# Changing a minibinder against a LysR-family regulator

The target is a DNA-binding transcriptional regulator of the LysR family, from Pseudomonadota.

Target sequence: MPILDIDALRTFVSVVDQGSFAAAAGRVYRTQAAVTQRIQRLEANIGRPLLRKVGRAKRLTDDGVTLLDYARRILALHDEACASLVGTKVTGEIRLGAPDDASETILPGMLRRFATMFPEVRVVIHIARSAFLMQSLKQGEIDMAISTRDDPSHPRLRLRTAPTFWLSAAEFKLVRNEPVPLVMHDEPSLFRSIALDALEKAHIPMRLTHISGSLSGIRAAVRAGLGITARSIETLEPTFRVLGTADGLPPLPDVSLYLYLATLNAHPTARQLFDSLRDSFGEPD

The binder is a helical miniprotein of 85 residues.

Starting sequence: SEEDLRELQRLLDEMERLIEQMEREKLDKRVINLGKDHLRTFRTWAAAGKNPRIVIGFVREMLRWLRRRARIDRREQRRRRGGWN

This is the structural model for those sequences.
Amino acid sequence: MPILDIDALRTFVSVVDQGSFAAAAGRVYRTQAAVTQRIQRLEANIGRPLLRKVGRAKRLTDDGVTLLDYARRILALHDEACASLVGTKVTGEIRLGAPDDASETILPGMLRRFATMFPEVRVVIHIARSAFLMQSLKQGEIDMAISTRDDPSHPRLRLRTAPTFWLSAAEFKLVRNEPVPLVMHDEPSLFRSIALDALEKAHIPMRLTHISGSLSGIRAAVRAGLGITARSIETLEPTFRVLGTADGLPPLPDVSLYLYLATLNAHPTARQLFDSLRDSFGEPD
Amino acid sequence: SEEDLRELQRLLDEMERLIEQMEREKLDKRVINLGKDHLRTFRTWAAAGKNPRIVIGFVREMLRWLRRRARIDRREQRRRRGGWN
């Protein structure tokens, strides 16, 4: 029975995640030749090819796909065990920014994971809109940000992809040939931009009937029948209904929720958490 | 109505089968887990007697979305298998 070396698994995952041997070599601080050698030794140890040549490129074999899935889980558990046993007594605080709607969905699980890995570190949570969080991240005012903004200039991990729906109260009915009554967040807001863009492209007139600074205010106004809104599926409640093309409304794009890490001067513990989450998911942006 | 309840059950079963297929294909876990969470929510609402017409609407939109995501994820999976330099 072969022994799967942690360094070899990390090299293999890096090659897959980076999409090139040269980029993987940079990430693991090795030459490209050393990365190639490490992968070849891993294949020899297992007795199965993990990559194969197809034309000028390399592709994952079926065994490579299988190992990749296990390798990500093994690495995550290995890193968790090391953090728990070596007990890096990192004290101080991590400043984490998050949008309001993440606080009920993704944030609790992330906080639980962080508390397990780094029980001596205090997490200071800053709730703000994604645009302002990206600004704070760039300025070094926070160490990490959960954000709906798509900004590839910062290190990031996609946490979630979700559909966006038009939502109304169950009994609400759109009136034909009248402007669509919208309940929206004030600017800046991704969902407001998405909704307005979709209606403009479809040449559907709209009217902002209610503007709220909070998700709870949006829910209240929609429940009251003041109009419709556009939000992710995470906003659903059983008193709302989904509207679509049958109601004369255009489709809405998916949204992504990202975790961003502050650049160059990232808090080392924030980087460790970020890397642990990336190794667990392993998906490209 | 009884017709709505039958339709709701059919759609929930269809959603469950789609999620299971996506798991067998090892598609994007971020999509699969979102699907599982909301299937659980919709089954809970159905069991609690929430308006079946409303729940049908949500399940239909989720099914449409999950099918589209499955196509995208299959395409991306083939591209990743397509090569590394």
């Amino acid at each position: 029975m072969p022994i799967l070396d942690i360094d070899a698994l990390r090299t293999f995952v890096s090659v897959v995640d980076q999409g090139s041997f040269a980029a993987a070599a940079g990430r693991v601080y090795r030459t490209q030749a050393a990365v190639t050698q490490r992968i070849q030794r891993l294949e020899a140890n297992i007795g199965r090819p993990l990559l194969r040549k197809v034309g000028r490129a390399k592709r994952l074999t079926d065994d490579g796909v299988t190992l990749l899935d296990y390798a990500r889980r093994i690495l995550a558990l290995h890193d968790e065990a090391c953090a728990s046993l070596v007990g890096t007594k990192v004290t101080g605080e991590i400043r984490l920014g998050a949008p309001d709607d993440a606080s009920e969905t993704i944030l609790p699980g992330m906080l639980r994971r962080f508390a397990t890995m780094f029980p001596e570190v205090r997490v200071v949570i800053h709730i703000a809109r994604s645009a302002f969080l990206m600004q704070s991240l760039k300025q070094g005012e926070i160490d990490m940000a959960i954000s709906t903004r798509d900004d590839p200039s910062h290190p990031r991990l996609r946490l979630r992809t979700a559909p966006t729906f038009w939502l109304s109260a169950a009994e609400f009915k759109l009136v034909r040939n009248e402007p669509v009554p919208l309940v929206m967040h004030d600017e800046p807001s991704l969902f407001r931009s998405i909704a307005l863009d979709a209606l403009e492209k479809a040449h559907i007139p709209m009217r902002l009937t209610h503007i709220s600074g909070s998700l709870s205010g949006i829910r209240a106004a929609v429940r009251a029948g003041l109009g419709i809104t556009a939000r992710s599926i995470e906003t659903l409640e059983p008193t709302f209904r989904v509207l679509g093309t049958a109601d004369g409304l255009p489709p809405l794009p998916d949204v992504s929720l990202y975790l961003y890490l502050a650049t160059l001067n990232a808090h080392p513990t924030a980087r460790q958490l970020f890397d642990s989450l990336r190794d667990s998911f392993g998906e490209p942006d | 109505s009884e017709e709505d309840l039958r339709e709701l059950q059919r759609l929930l079963d269809e959603m469950e089968r789609l999620i299971e297929q996506m798991e067998r294909e090892k598609l994007d876990k971020r999509v699969i887990n979102l699907g599982k969470d909301h299937l659980r929510t919709f089954r809970t609402w159905a069991a609690a007697g929430k308006n079946p017409r409303i729940v049908i609407g949500f399940v239909r939109e989720m099914l449409r979305w999950l099918r589209r995501r499955a196509r995208i994820d299959r395409r991306e999976q083939r591209r990743r298998r397509g090569g590394w330099n």

The site includes the target's strand residues Arg158 to Ala162, Phe165 and Phe240 to Val242, its helix residue Ile233, and loops carrying Leu236 to Pro238 and Asp254. A further patch lies around target Gly19 and Lys58.

All structures and outcomes here are computed rather than measured, each effect reflecting how a model rates the predicted interface. Each candidate changes binder residues in the best design so far, called the incumbent.

## Tryptophan in place of Leu34

Leu34, in the binder's second helix, rests against target Arg160, Ala162 and Ile233. For binding, is tryptophan here an upgrade or a downgrade?

Prediction: Neither; a sideways move, so the incumbent stays. The larger ring keeps target Arg160 and Ala162 and trades Ile233 for Pro163 and Phe165, which may be an even exchange of nonpolar surface.

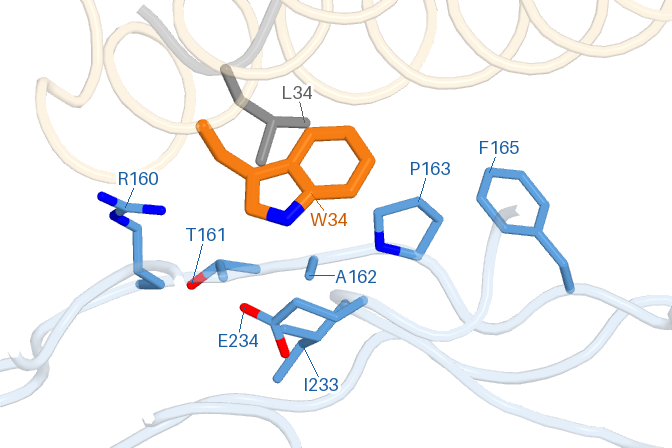
Tryptophan in place of Leu34 near target Arg160, Pro163 and Phe165, with the old side chain gray, the new one orange and target residues blue. Dashes in these pictures mark polar contacts in a single prediction; the discussion ignores those that don't recur across predictions.

## Lysine in place of Met62, tryptophan in place of Asn85

Met62, in the third helix, touches target Ile233, while the terminal Asn85 forms a backbone hydrogen bond with target Phe21. Is binding worse or better with lysine and tryptophan, respectively?

Prediction: Far worse. The model cannot place this candidate reliably. A charge beside nonpolar target Ile233 is a plausible cost, but neither change is tested alone.

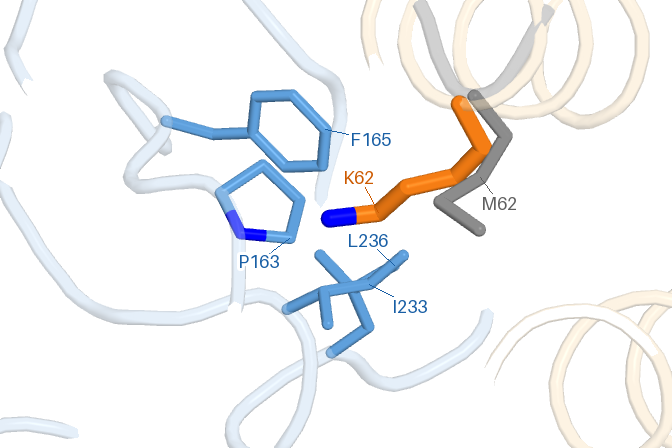
Lysine in place of Met62, overlaid on the earlier pose near target Phe165, Ile233 and Leu236.

## Isoleucine in place of Glu61, tyrosine in place of Trp84

Glu61, in the third helix, lies against target Phe165 and Val242. Trp84, in the tail, touches target Gly19, Arg59 and Leu60 and shares a backbone hydrogen bond with Lys58. How do these two changes affect the bound state?

Prediction: It is destabilised. Ile61 keeps the same partners, while Tyr84 makes no lasting contact. The loss cannot be assigned to either change.

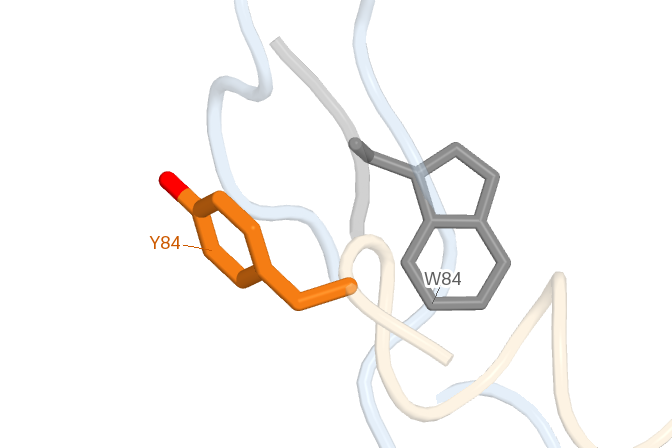
Tyrosine in place of Trp84, with no target residue near enough to draw.

## Leucine in place of Trp45

Trp45, in the second helix, covers the target loop of Leu236, Glu237 and Pro238. What does leucine here do to binding?

Prediction: It leaves binding about unchanged, and Trp45 stays. The binder adopts a different pose, with Leu45 against target Phe165. That rearrangement may compensate for the missing ring, so the tie does not show that leucine can do the same job.

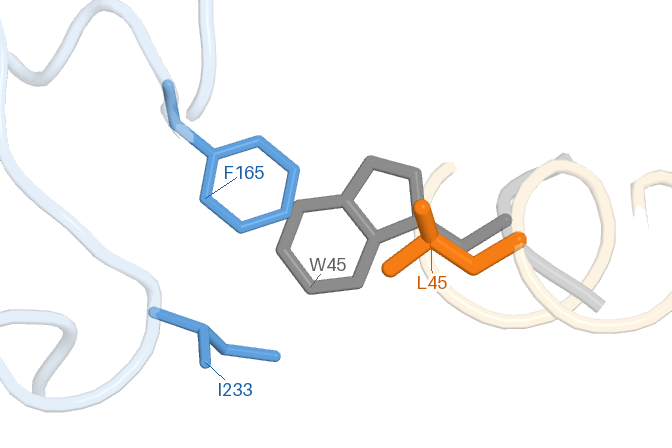
Leucine in place of Trp45, shown in the new pose with target Phe165 and Ile233.

## Leucine in place of Trp84

The tail's Trp84 meets target Gly19 and Lys58 to Leu60. Which binds more strongly, the leucine candidate or the incumbent?

Prediction: The candidate appears stronger and becomes the incumbent, carrying Leu84 forward. Leu84 has no persistent partner here, and binder Lys29 loses its salt bridge to target Asp69. The contacts do not explain the gain.

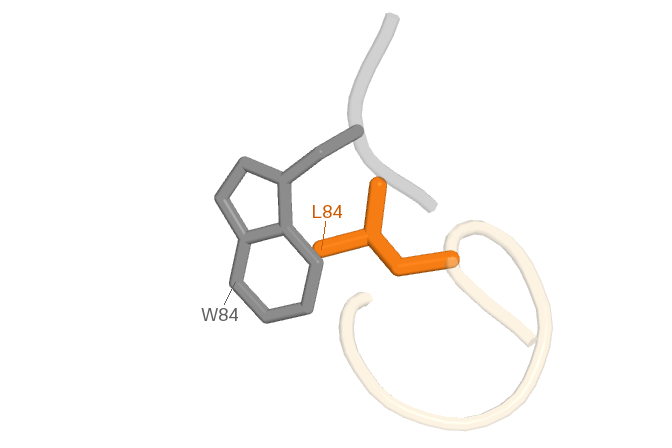
Leucine in place of Trp84, with no target residue within drawing range.

## Arginine in place of Trp65

Trp65, in the third helix, sits against target Thr161, Ala162, Pro163 and Asp254, hydrogen bonding to the last. If arginine here were the only difference, would binding remain the same?

Prediction: No, it would decrease sharply. No dependable bound arrangement emerges. Arginine could in principle pair with target Asp254, so the result suggests that the broad aromatic surface matters beyond the hydrogen bond.

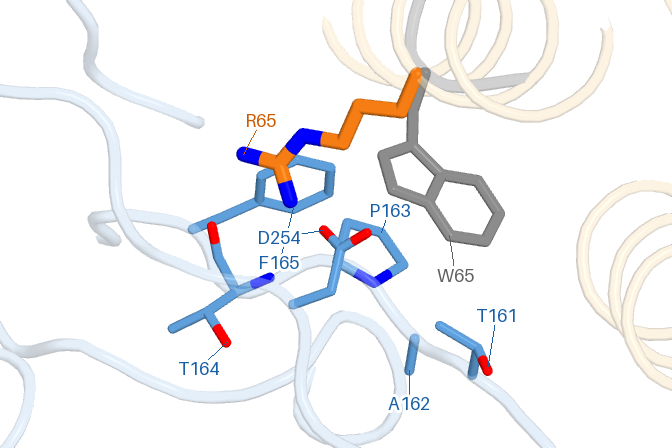
Arginine in place of Trp65, overlaid on the earlier pose near target Thr161, Pro163 and Asp254.

## Aspartate in place of Arg30, glutamine in place of Trp65

Arg30, in the second helix, now leans on target Leu159 and Arg160, while Trp65 meets target Thr161 to Pro163 and Asp254. Is this pair of changes an upgrade or a downgrade?

Prediction: A large downgrade, with the binder's placement left uncertain. Glutamine, like arginine, can donate a hydrogen bond but lacks a ring. That may be enough to explain the loss, though Asp30 could contribute.

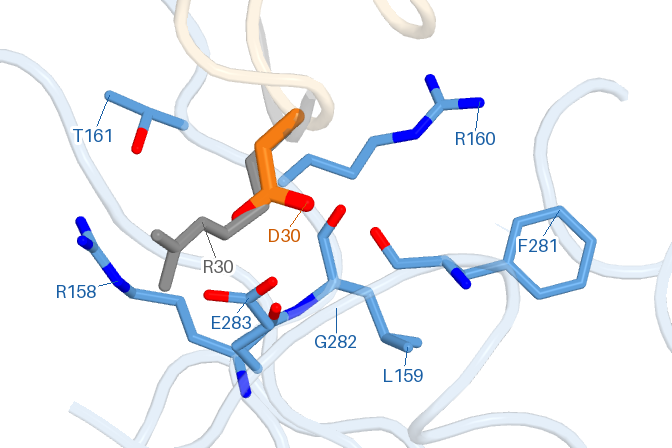
Aspartate in place of Arg30, overlaid on the earlier pose near target Arg158, Leu159 and Arg160.

## Valine in place of Phe42, leucine in place of Lys50

Phe42, in the second helix, only grazes target Ile233 and Leu236. Lys50, in the following loop, touches target Pro238. Is binding worse or better with both changed?

Prediction: Worse. The binder sits differently, with Val42 lacking a regular partner and Leu50 meeting target Pro163. Either original residue might help set the pose.

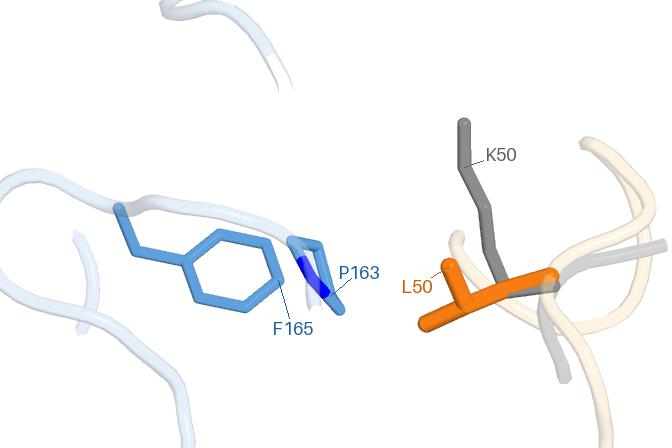
Leucine in place of Lys50, shown in the new pose with target Pro163 and Phe165.

## Aspartate in place of Asn33

Asn33, in the second helix, brushes target Arg160. How would you characterise the impact of aspartate on the bound state?

Prediction: It is essentially unaltered, and the change is dropped. Asp33 forms no stable contact despite a charge opposite to that of target Arg160. Binder Phe58 gains target Leu167, without evident benefit.

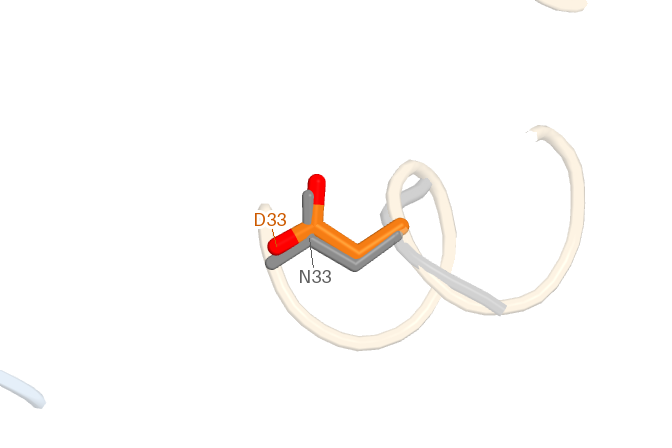
Aspartate in place of Asn33, with no target residue close enough to show.

## Leucine in place of Gly83

Gly83, in the tail, has no consistent target partner. With leucine here as the only difference, would binding remain the same?

Prediction: Yes, about the same, so Gly83 stays. Leu83 finds no lasting partner either, and a nonpolar side chain probably adds little unless it is buried.

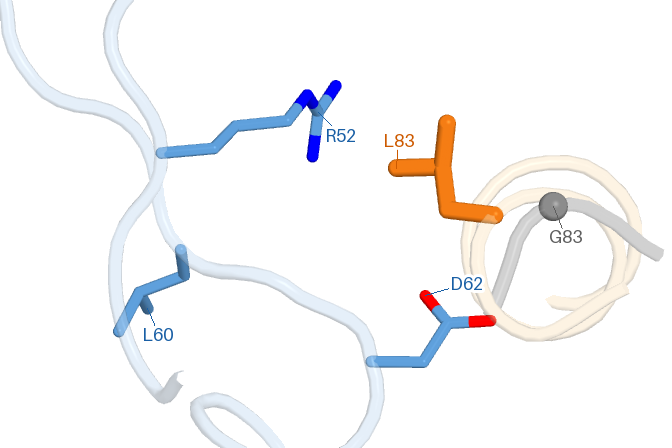
Leucine in place of Gly83, with target Arg52, Leu60 and Asp62.

## Histidine in place of Leu34, glutamate in place of Asp37

In the second helix, Leu34 touches target Arg160, Ala162 and Ile233, and Asp37 forms a salt bridge with that arginine. Is this candidate an upgrade or a downgrade?

Prediction: A downgrade. Both new residues keep the old partners, and binder Met62 gains target Phe165, so the contacts offer no clear cause. Polar histidine may suit the patch less than leucine or tryptophan, but the longer glutamate could also be responsible.

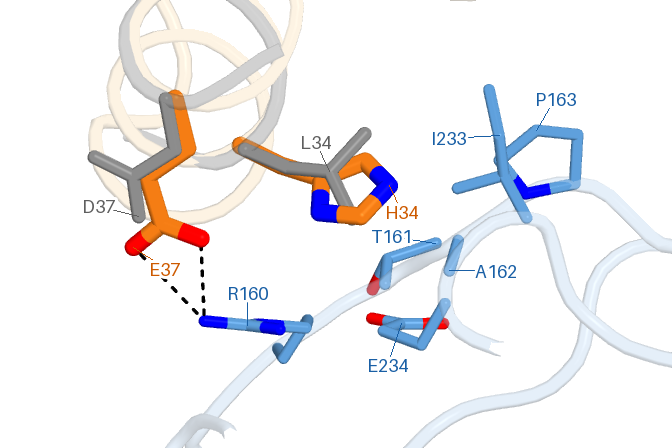
Histidine in place of Leu34 and glutamate in place of Asp37, near target Arg160, Ala162 and Ile233.

## Leucine in place of His38, lysine in place of Arg64

His38, in the second helix, touches target Ile233 and Glu234 and hydrogen bonds to the Ile233 backbone. Arg64, in the third, has no regular target contact. Which binds more strongly, this candidate or the incumbent?

Prediction: The candidate appears stronger, and both changes join the incumbent. Leu38 rests on target Ile233 without the hydrogen bond. Binder Phe58 gains target Leu167, while binder Asp37 loses its bridge to target Arg160. A better nonpolar match at Ile233 is plausible, although Leu38 is never separated from Lys64.

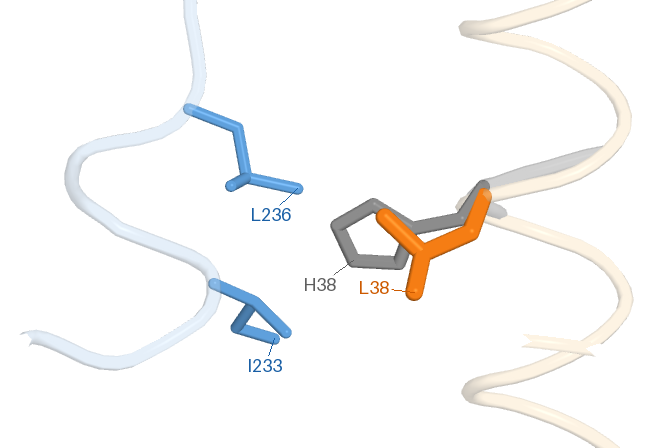
Leucine in place of His38, beside target Ile233 and Leu236.

## Histidine in place of Arg80, valine in place of Leu84

Arg80, late in the third helix, skims target Glu283 and Pro284. In this incumbent, Leu84 touches target Val16 and shares a backbone hydrogen bond with target Lys58. Is changing both an upgrade or a downgrade?

Prediction: Neither; a sideways move that is not kept. Both new residues lack firm contacts, suggesting that these outlying interactions contribute little.

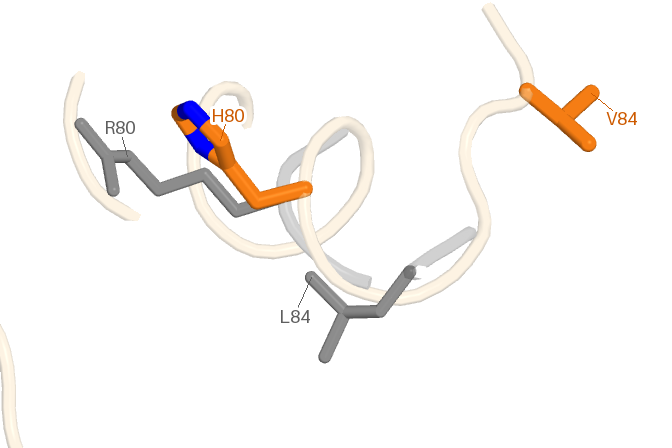
Histidine in place of Arg80 and valine in place of Leu84, with no target residue near enough to draw.

## Isoleucine in place of Trp45

The incumbent's Trp45 still spans target Leu236, Glu237 and Pro238. Is binding worse or better with isoleucine?

Prediction: Far worse. Ile45 only just reaches target Pro238 and the pose shifts. Binder Lys50 loses target Pro238 and binder Phe58 loses target Leu167, and new contacts with target Arg160 and Leu236 do not compensate. The smaller side chain probably cannot cover the loop; the earlier tie with leucine involves a different pose.

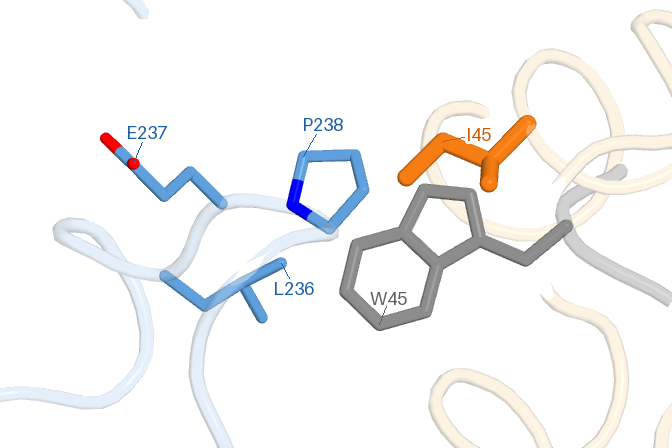
Isoleucine in place of Trp45, beside target Leu236, Glu237 and Pro238.

## Tryptophan in place of Arg30, histidine in place of Arg81

Arg30 now hydrogen bonds to the backbone of target Arg158. Arg81, in the third helix, lightly touches target Arg59 and Leu60. What is the impact of these changes on the bound state?

Prediction: It is strongly destabilised. Trp30 spreads over target Arg158 to Thr161 without the hydrogen bond, His81 has no stable partner, and binder Glu61 loses target Phe165. Added surface may be a poor exchange for the polar bond, though the two changes cannot be disentangled.

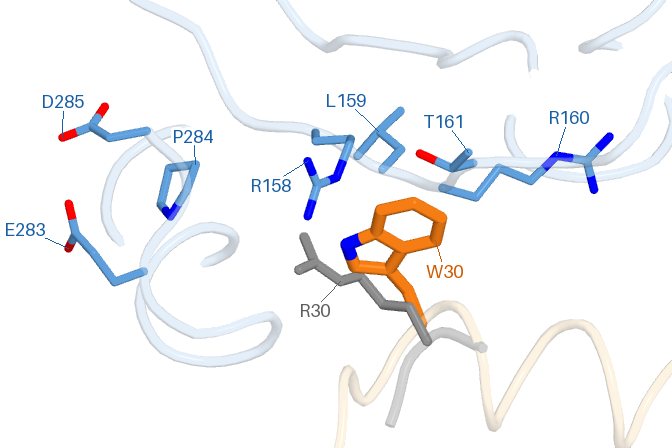
Tryptophan in place of Arg30, near target Arg158 to Thr161 and Glu283.

## Leucine in place of Trp45, lysine in place of Arg80

Trp45 lies across target Leu236 to Pro238, while Arg80 has only glancing contact with target Glu283 and Pro284. What does this pair of changes do to binding?

Prediction: It severely impairs binding. Leu45 scarcely reaches target Leu236 and Pro238, and Lys80 holds no contact. Binder Lys50 loses target Pro238 and binder Leu34 slips from target Ile233 to Glu234, despite gains at target Arg158 and Arg160. The missing ring is the likelier cause, given the isoleucine result, though Lys80 is not tested alone. Leucine's earlier tie comes with another incumbent and another pose.

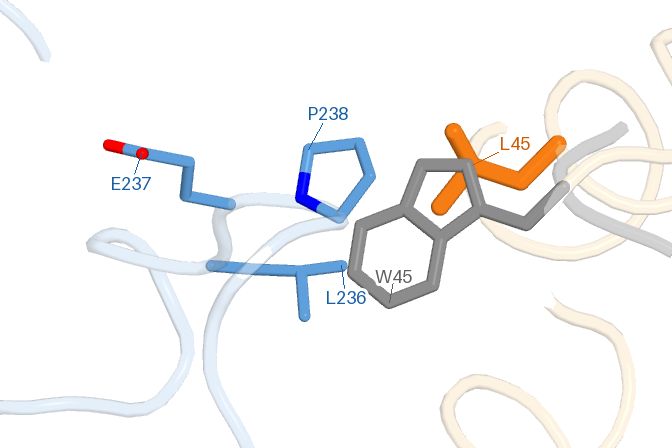
Leucine in place of Trp45, beside target Leu236, Glu237 and Pro238.

## Proline in place of Trp45, glutamate in place of Gly82

Trp45 covers target Leu236 to Pro238, and the tail's Gly82 grazes target Arg59. Which binds more strongly, this candidate or the incumbent?

Prediction: The incumbent, by a wide margin. Neither new residue keeps a target contact. The pose shifts, and binder Phe58 loses target Leu167, Phe240 and Arg241, although contacts form at target Arg160 and Ile233. Proline removes the aromatic surface and may distort the helix; the share due to Glu82 is unknown.

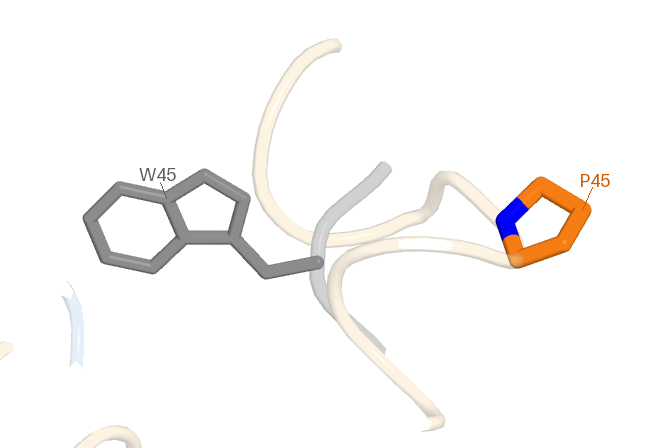
Proline in place of Trp45, with no target residue close enough to show.

## The resulting design

The best design has leucine in place of His38, lysine in place of Arg64 and leucine in place of Trp84. Its predicted binding is far better than that of the start, and its interface is modelled with confidence.

Final sequence: SEEDLRELQRLLDEMERLIEQMEREKLDKRVINLGKDLLRTFRTWAAAGKNPRIVIGFVREMLKWLRRRARIDRREQRRRRGGLN

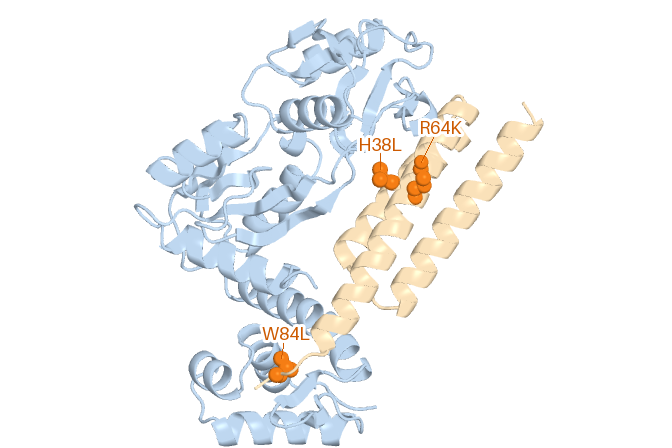
The whole final complex, with the target pale blue, the binder pale orange and side chains that differ from the start as orange spheres.

## What this target wants from a binder

The predictions favor two large aromatic residues on the binder: Trp45 over target Leu236 to Pro238, and Trp65 against target Thr161 to Pro163 with a hydrogen bond to Asp254. They also favor nonpolar side chains at binder positions 34 and 38, beside target Ile233, though that evidence rests on paired changes.

Binder Phe58 covers target Leu167, Leu236 and Phe240 to Val242, and binder Arg68 and Arg69 form salt bridges with target Asp254, but none of these is varied. Keeping binder Arg30, which bonds to the target Arg158 backbone, looks prudent. In the tail, leucine is favored over tryptophan at position 84 for unclear reasons.

The predictions argue against shrinking Trp45 or putting a polar chain in place of Trp65 and, less certainly, against a charge at binder position 62. Extra bulk alone, at binder position 34 or 83, brings no predicted gain.